The starting design is a helical minibinder of 90 residues, and the prediction finds no definite way for it to sit on its target, a YbaB/EbfC family DNA-binding protein from Gordonia.

Target sequence: MTTADDGLGFDFHELMASAQEQLTAIREVQRRRAQLMAHATVADRTVTVHVNAQGVVIKTEIDPDFLDDHDLEDLSGFVTQAAQQAAAKVAREGEALMESVRRAGAALPSLSEVIDGAPDLRDFAITPEQISTAPPGSAERSTARHPGAGRWT

Starting binder sequence: SLTREQLRAFIAVVIEIIIDAIINEAVTPDMLREFVDAIADEIGDEEKRTLIRIINDAFERVYRRAVLTPRQRRRLDRLQEEAVRIVRSR

Modelled complex:
Amino acid sequence: MTTADDGLGFDFHELMASAQEQLTAIREVQRRRAQLMAHATVADRTVTVHVNAQGVVIKTEIDPDFLDDHDLEDLSGFVTQAAQQAAAKVAREGEALMESVRRAGAALPSLSEVIDGAPDLRDFAITPEQISTAPPGSAERSTARHPGAGRWT
Amino acid sequence: SLTREQLRAFIAVVIEIIIDAIINEAVTPDMLREFVDAIADEIGDEEKRTLIRIINDAFERVYRRAVLTPRQRRRLDRLQEEAVRIVRSR
């Protein structure tokens, strides 16, 4: 017989295993997100821009046939357009990868059950809709009235 | 209930999870500040020094493996400083 936590609310081995699994999943998303690239083609397929995962331009391709139907004066606008479209594509793909991170956060046991007053990841989750408008910490208030618990700086 | 060593190990992993989630924009940076504040309110001076080491170690591990823009790095550096300041202010 081992000294077990059979009278306690937590099994440390299972708690740590769950946390490590979530950490591994998040790191995998980080690697996949860092490898993302996208491109966009405009001006009748004569101007192409490639971006990396941060939306930084890594390659621009301009077909000489561009001048058949466009003036050189217009080129800068098309390059900007293609860069913006490529950056939007890579951002959308990155957002799709973020969904797996949010699911992993929801699977983590409630931190408040382990650490008195601790916030849960779910309460601070970002949705695409909330990124520009959600006030910091607005969801962390709870009915628990422990002194110091849930204190917001 | 967890032993002190088990709790420290769990806290270290949770801090790293929170930092990674902030980098991926899955949670706001306030999550780290609130988590650290809640822990710091419950521990004494010796444990506070240990918590500071855990925080700094977690950020160092993330910096070694994450690909960060200069802006992201500056924001995380500031967050790390704020987290340590929260612990010290208790």

All structures here, and all gains, losses and ties in affinity, are computational estimates rather than measurements. Each mutant alters the working design, meaning the best binder so far.

With alanine in place of Val13, in the binder's first helix, predicted affinity is lower. Neither version settles reliably on the target, so contacts cannot explain the difference. Alanine does offer less nonpolar surface to bury, which may matter. Valine stays.

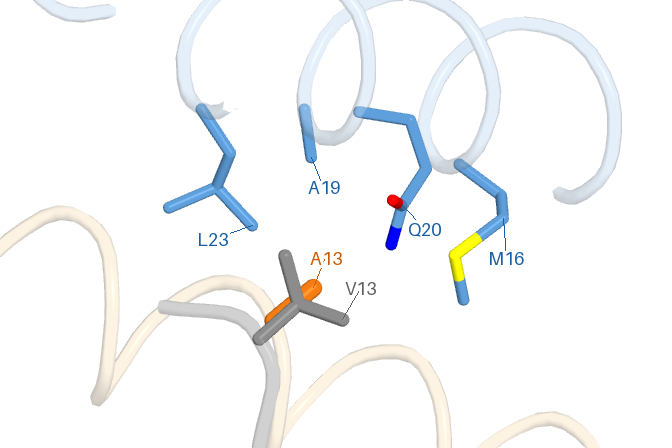
Alanine in place of Val13 near target Met16, Ala19 and Leu23, with the old side chain gray, the new one orange and target residues blue. Only one of the repeated predictions is pictured each time, with dashes for its possible hydrogen bonds; the text counts only contacts that most of the models share.

Leucine in place of Asn24, at the end of the same helix, greatly increases predicted affinity. The binder now takes a definite position: the leucine rests against target Ile26, Val29, Gln30 and Met98, and its backbone hydrogen-bonds to target Arg33. This largely nonpolar patch probably suits a hydrocarbon better than an amide, which must give up water to be buried. Leu24 joins the working design.

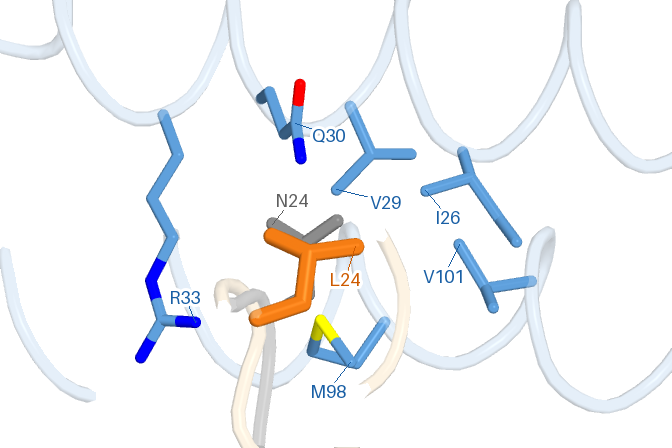
Leucine in place of Asn24, among target Ile26, Val29, Gln30, Arg33 and Met98.

Aspartate in place of Arg65, in the third helix, leaves predicted affinity about the same. The arginine lies against target Arg27, despite their like charges, and hydrogen-bonds to target Gln30. Aspartate removes the repulsion but hardly reaches Arg27, and backbone hydrogen bonds to target Phe124 and Ile126 disappear elsewhere. Gains and losses may cancel. Arg65 is retained.

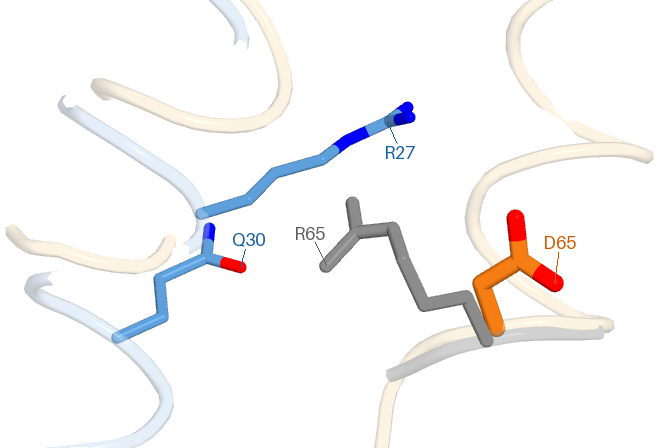
Aspartate in place of Arg65, beside target Arg27 and Gln30.

Phenylalanine in place of Val13 is predicted to weaken binding sharply. In the working design, valine fits against Met16 and Ala19 on a target helix, whereas the mutant has no dependable placement. A rigid ring is probably too bulky where the two helices meet, and the change is dropped.

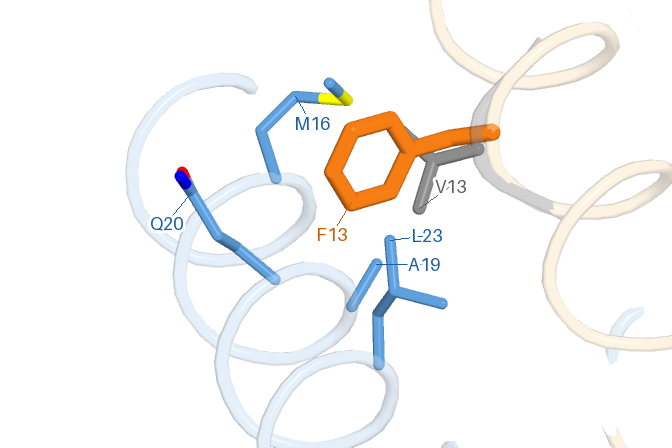
Phenylalanine in place of Val13, with target Met16, Ala19, Gln20 and Leu23.

Methionine in place of Leu2, in the binder's opening loop, makes little difference to predicted affinity. Both side chains touch target Phe12. As they are nonpolar and similar in size, they seem to do the same job, and leucine remains.

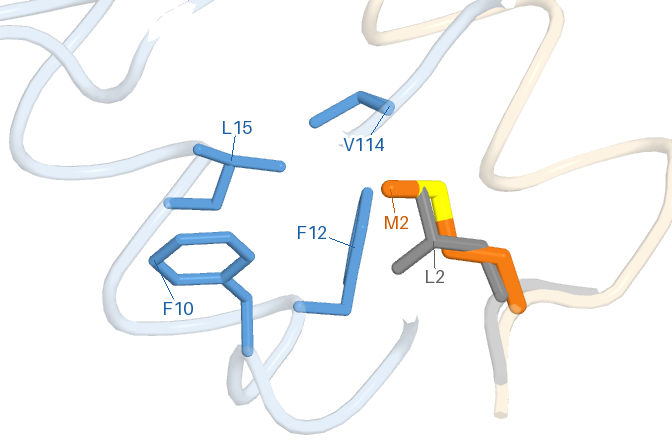
Methionine in place of Leu2, near target Phe10, Phe12, Leu15 and Val114.

With valine in place of Met31, in the second helix, predicted affinity decreases. Methionine stretches across target Pro119, Asp120, Leu121 and Phe124, while valine reaches only Leu121 and Phe124. Elsewhere, binder Asp20 loses its salt bridge to target Arg27. A short, branched side chain likely covers this surface less well than a long, flexible one, and valine is also a poorer helix former. Met31 is kept.

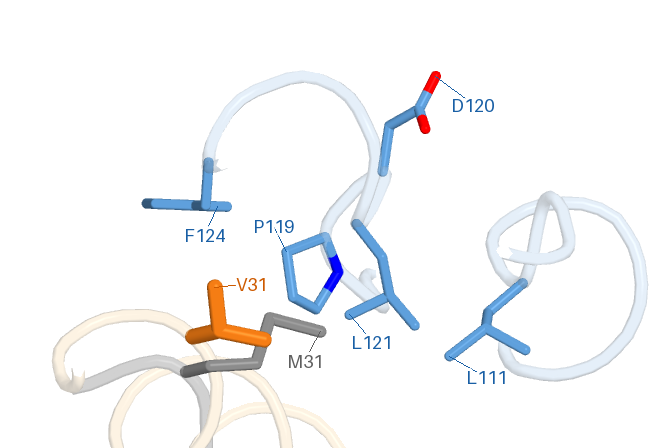
Valine in place of Met31, shown with target Pro119, Asp120, Leu121 and Phe124.

Tryptophan in place of Ala9, in the first helix, gives a much lower predicted affinity. Alanine only grazes target Phe12 and Met16, yet with tryptophan the binder's position becomes uncertain. Light contact need not mean spare room: the large indole may obstruct the target's approach. The working design keeps alanine.

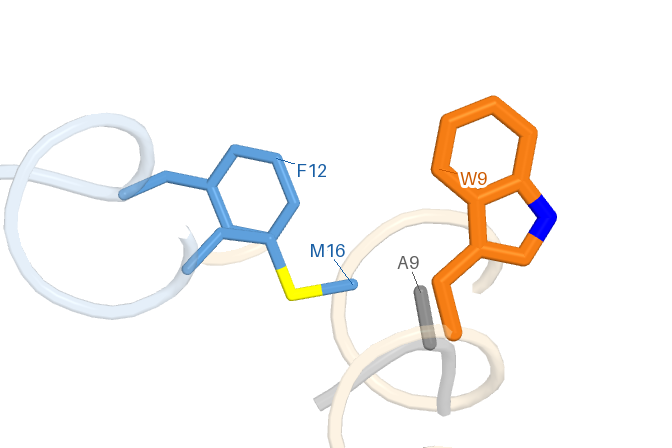
Tryptophan in place of Ala9, next to target Phe12 and Met16.

Tyrosine in place of Asp20, also in the first helix, is predicted to strengthen binding greatly. Aspartate forms a salt bridge with target Arg27 and hydrogen bonds with target Gln30. Tyrosine gives these up, but lies against both residues and extends to target Leu23 and Ile26. Covering this nonpolar surface appears to be worth more than polar links for which water competes. Tyr20 is carried forward.

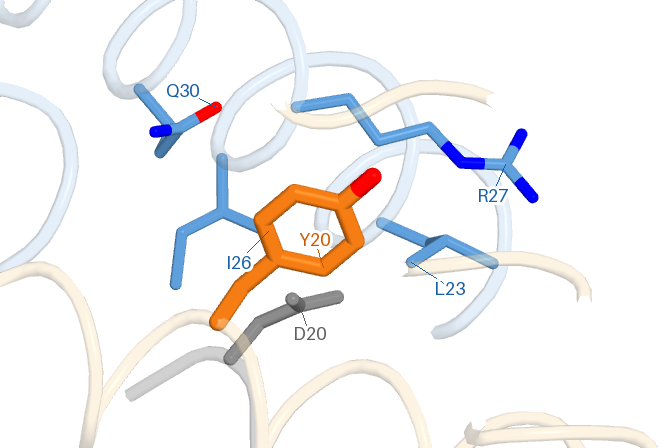
Tyrosine in place of Asp20, with target Leu23, Ile26, Arg27 and Gln30.

For methionine in place of Tyr20, predicted affinity is essentially unchanged. Methionine still meets target Ile26, Arg27 and Gln30, although it misses Leu23. This suggests that the position calls for a sizeable packing surface, which need not be aromatic. Tyrosine stays in the working design.

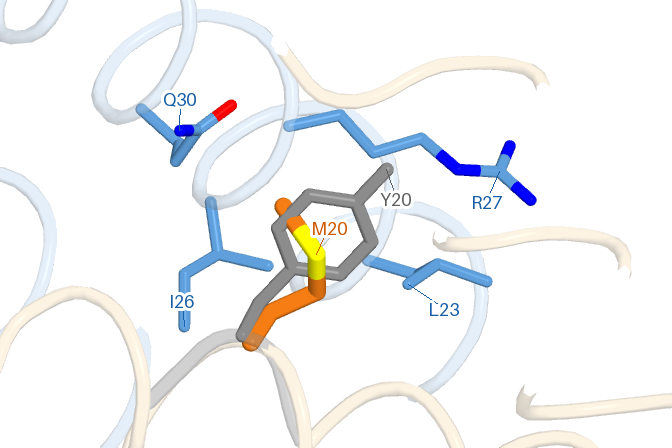
Methionine in place of Tyr20, with target Leu23, Ile26, Arg27 and Gln30.

Glycine in place of Glu25, in the loop after the first helix, has no clear effect on predicted affinity. Glutamate leans on target Trp152, whereas glycine merely brushes target Ile126. The contact with the target's tail apparently contributes little. The change is not adopted.

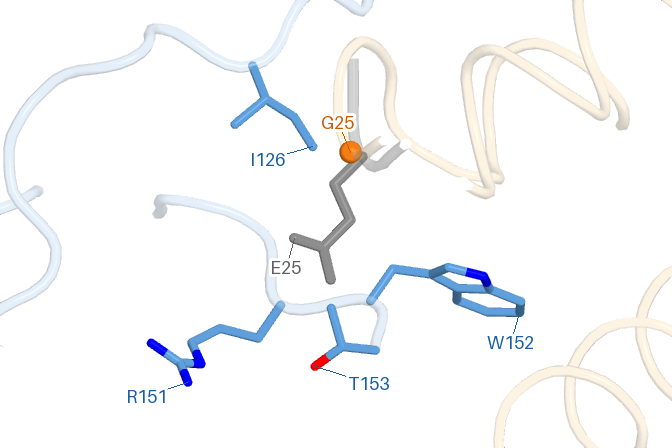
Glycine in place of Glu25, near target Ile126 and Trp152.

With glutamine in place of Val13, predicted affinity holds steady. Valine at this stage touches target Ala19 and Leu23; glutamine instead meets target Met16 and hydrogen-bonds to target Gln20. Perhaps a flexible side chain finds substitute contacts where alanine offers too little and phenylalanine cannot fit, though these mutants come from different working designs. Val13 remains.

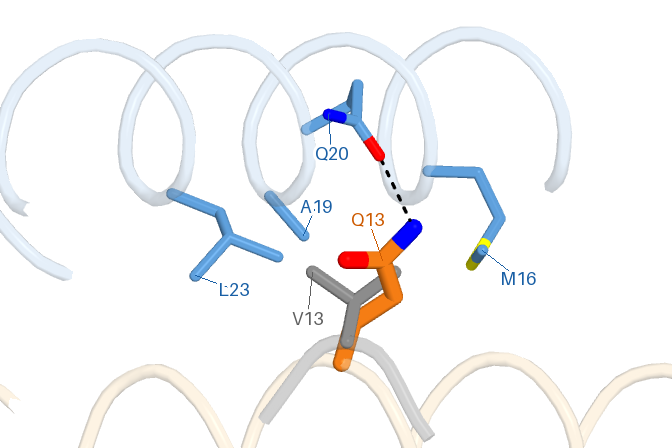
Glutamine in place of Val13, alongside target Met16, Ala19, Gln20 and Leu23.

Alanine in place of Val27, in the loop between the first two helices, is predicted to bind about equally well. Valine's packing against target Phe124 shrinks to a glancing touch, while binder Glu25 gains a backbone hydrogen bond with target Thr127, which may compensate. Valine is retained.

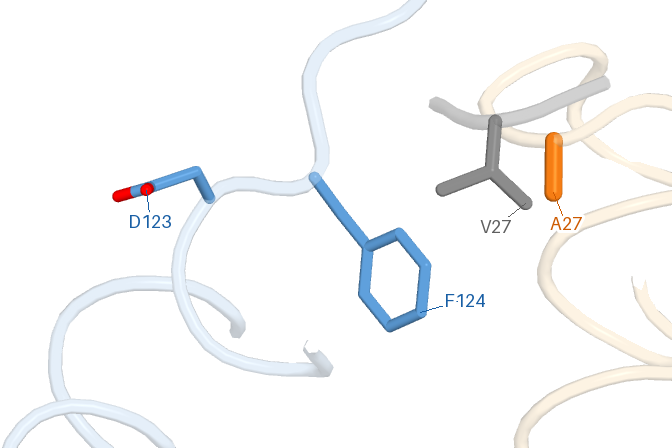
Alanine in place of Val27, beside target Asp123 and Phe124.

Threonine in place of Phe10, in the binder's first helix, leaves predicted affinity roughly level. The ring contacts target Phe12, Leu15, Met16, Ala19, Leu111 and Val114, whereas threonine meets only target Ile115. Other binder residues shift, with Leu2 reaching target Val114, but the contacts do not really explain why so much packing can go at no cost. Phenylalanine stays.

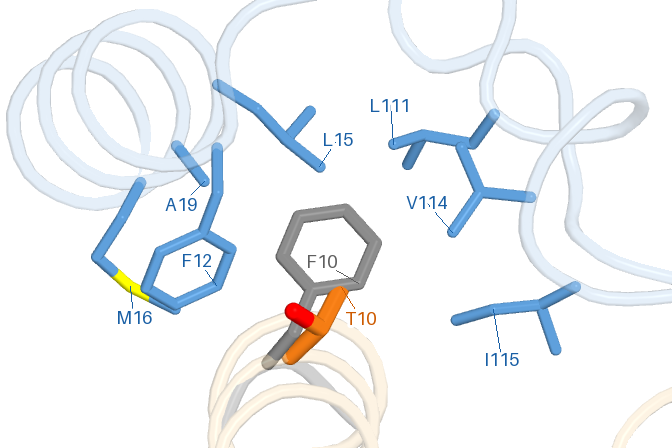
Threonine in place of binder Phe10, among target Phe12, Leu15, Met16, Leu111, Val114 and Ile115.

Proline in place of Thr28, just before the second helix, yields a similar predicted affinity. Threonine has no consistent target partner in this comparison, and proline settles against target Ile126. The loop seems to tolerate the rigid ring, but an added contact is not automatically a gain. Thr28 is kept.

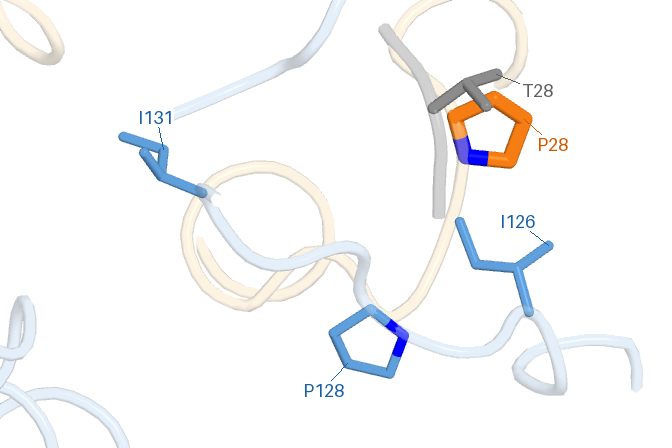
Proline in place of Thr28, near target Ile126, Pro128 and Ile131.

With leucine in place of Ala21, in the first helix, predicted affinity is higher. Alanine touches target Phe124, while leucine spans Ile26 on the target's helix and Leu121 in its loop. Binder Ile17 trades target Ala19 and Gln22 for Leu108, and binder Leu24 picks up target Val101. The longer side chain plausibly fills a nonpolar gap between helix and loop. Leu21 enters the working design.

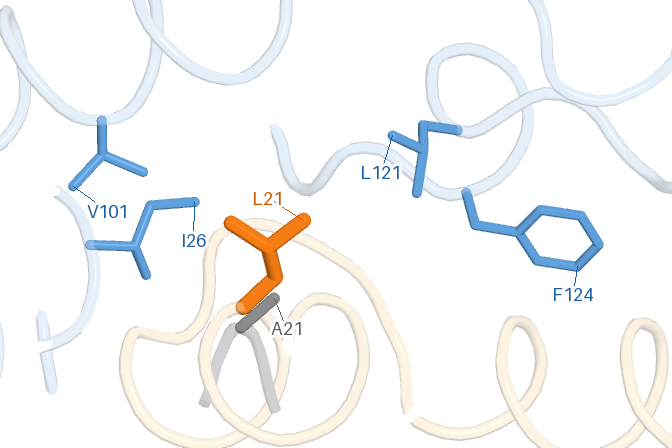
Leucine in place of Ala21, with target Ile26, Val101, Leu121 and Phe124.

The best design overall carries Tyr20, Leu21 and Leu24. Its modelled interface is well defined, and its predicted affinity is far higher than that of the start.

Final binder sequence: SLTREQLRAFIAVVIEIIIYLIILEAVTPDMLREFVDAIADEIGDEEKRTLIRIINDAFERVYRRAVLTPRQRRRLDRLQEEAVRIVRSR

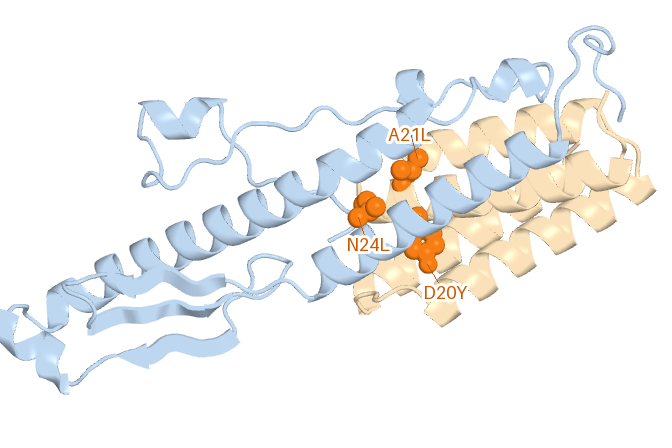
The whole final complex, with the target pale blue, the binder pale orange and the side chains that differ from the start as orange spheres.

Against this target, the predictions favor a broad hydrophobic face toward the end of the binder's first helix. Leucine at 24 lies near target Gln30, Met98 and Val101, and leucine at 21 bridges target Ile26 and Leu121. Position 20 does better with tyrosine or methionine, covering target Ile26, Arg27 and Gln30, than with aspartate and its salt bridge. On the second helix, position 31 favors methionine's reach along the target loop from Pro119 to Phe124.

The changes tried in the binder's loops and at positions 10 and 65 matter little, and position 13 accepts valine or glutamine. The predictions argue against short polar residues at 20 and 24, trimming the side chain at 13 or 31, and above all bulky aromatic rings at 9 or 13, where the binder passes close to the target helix around Met16.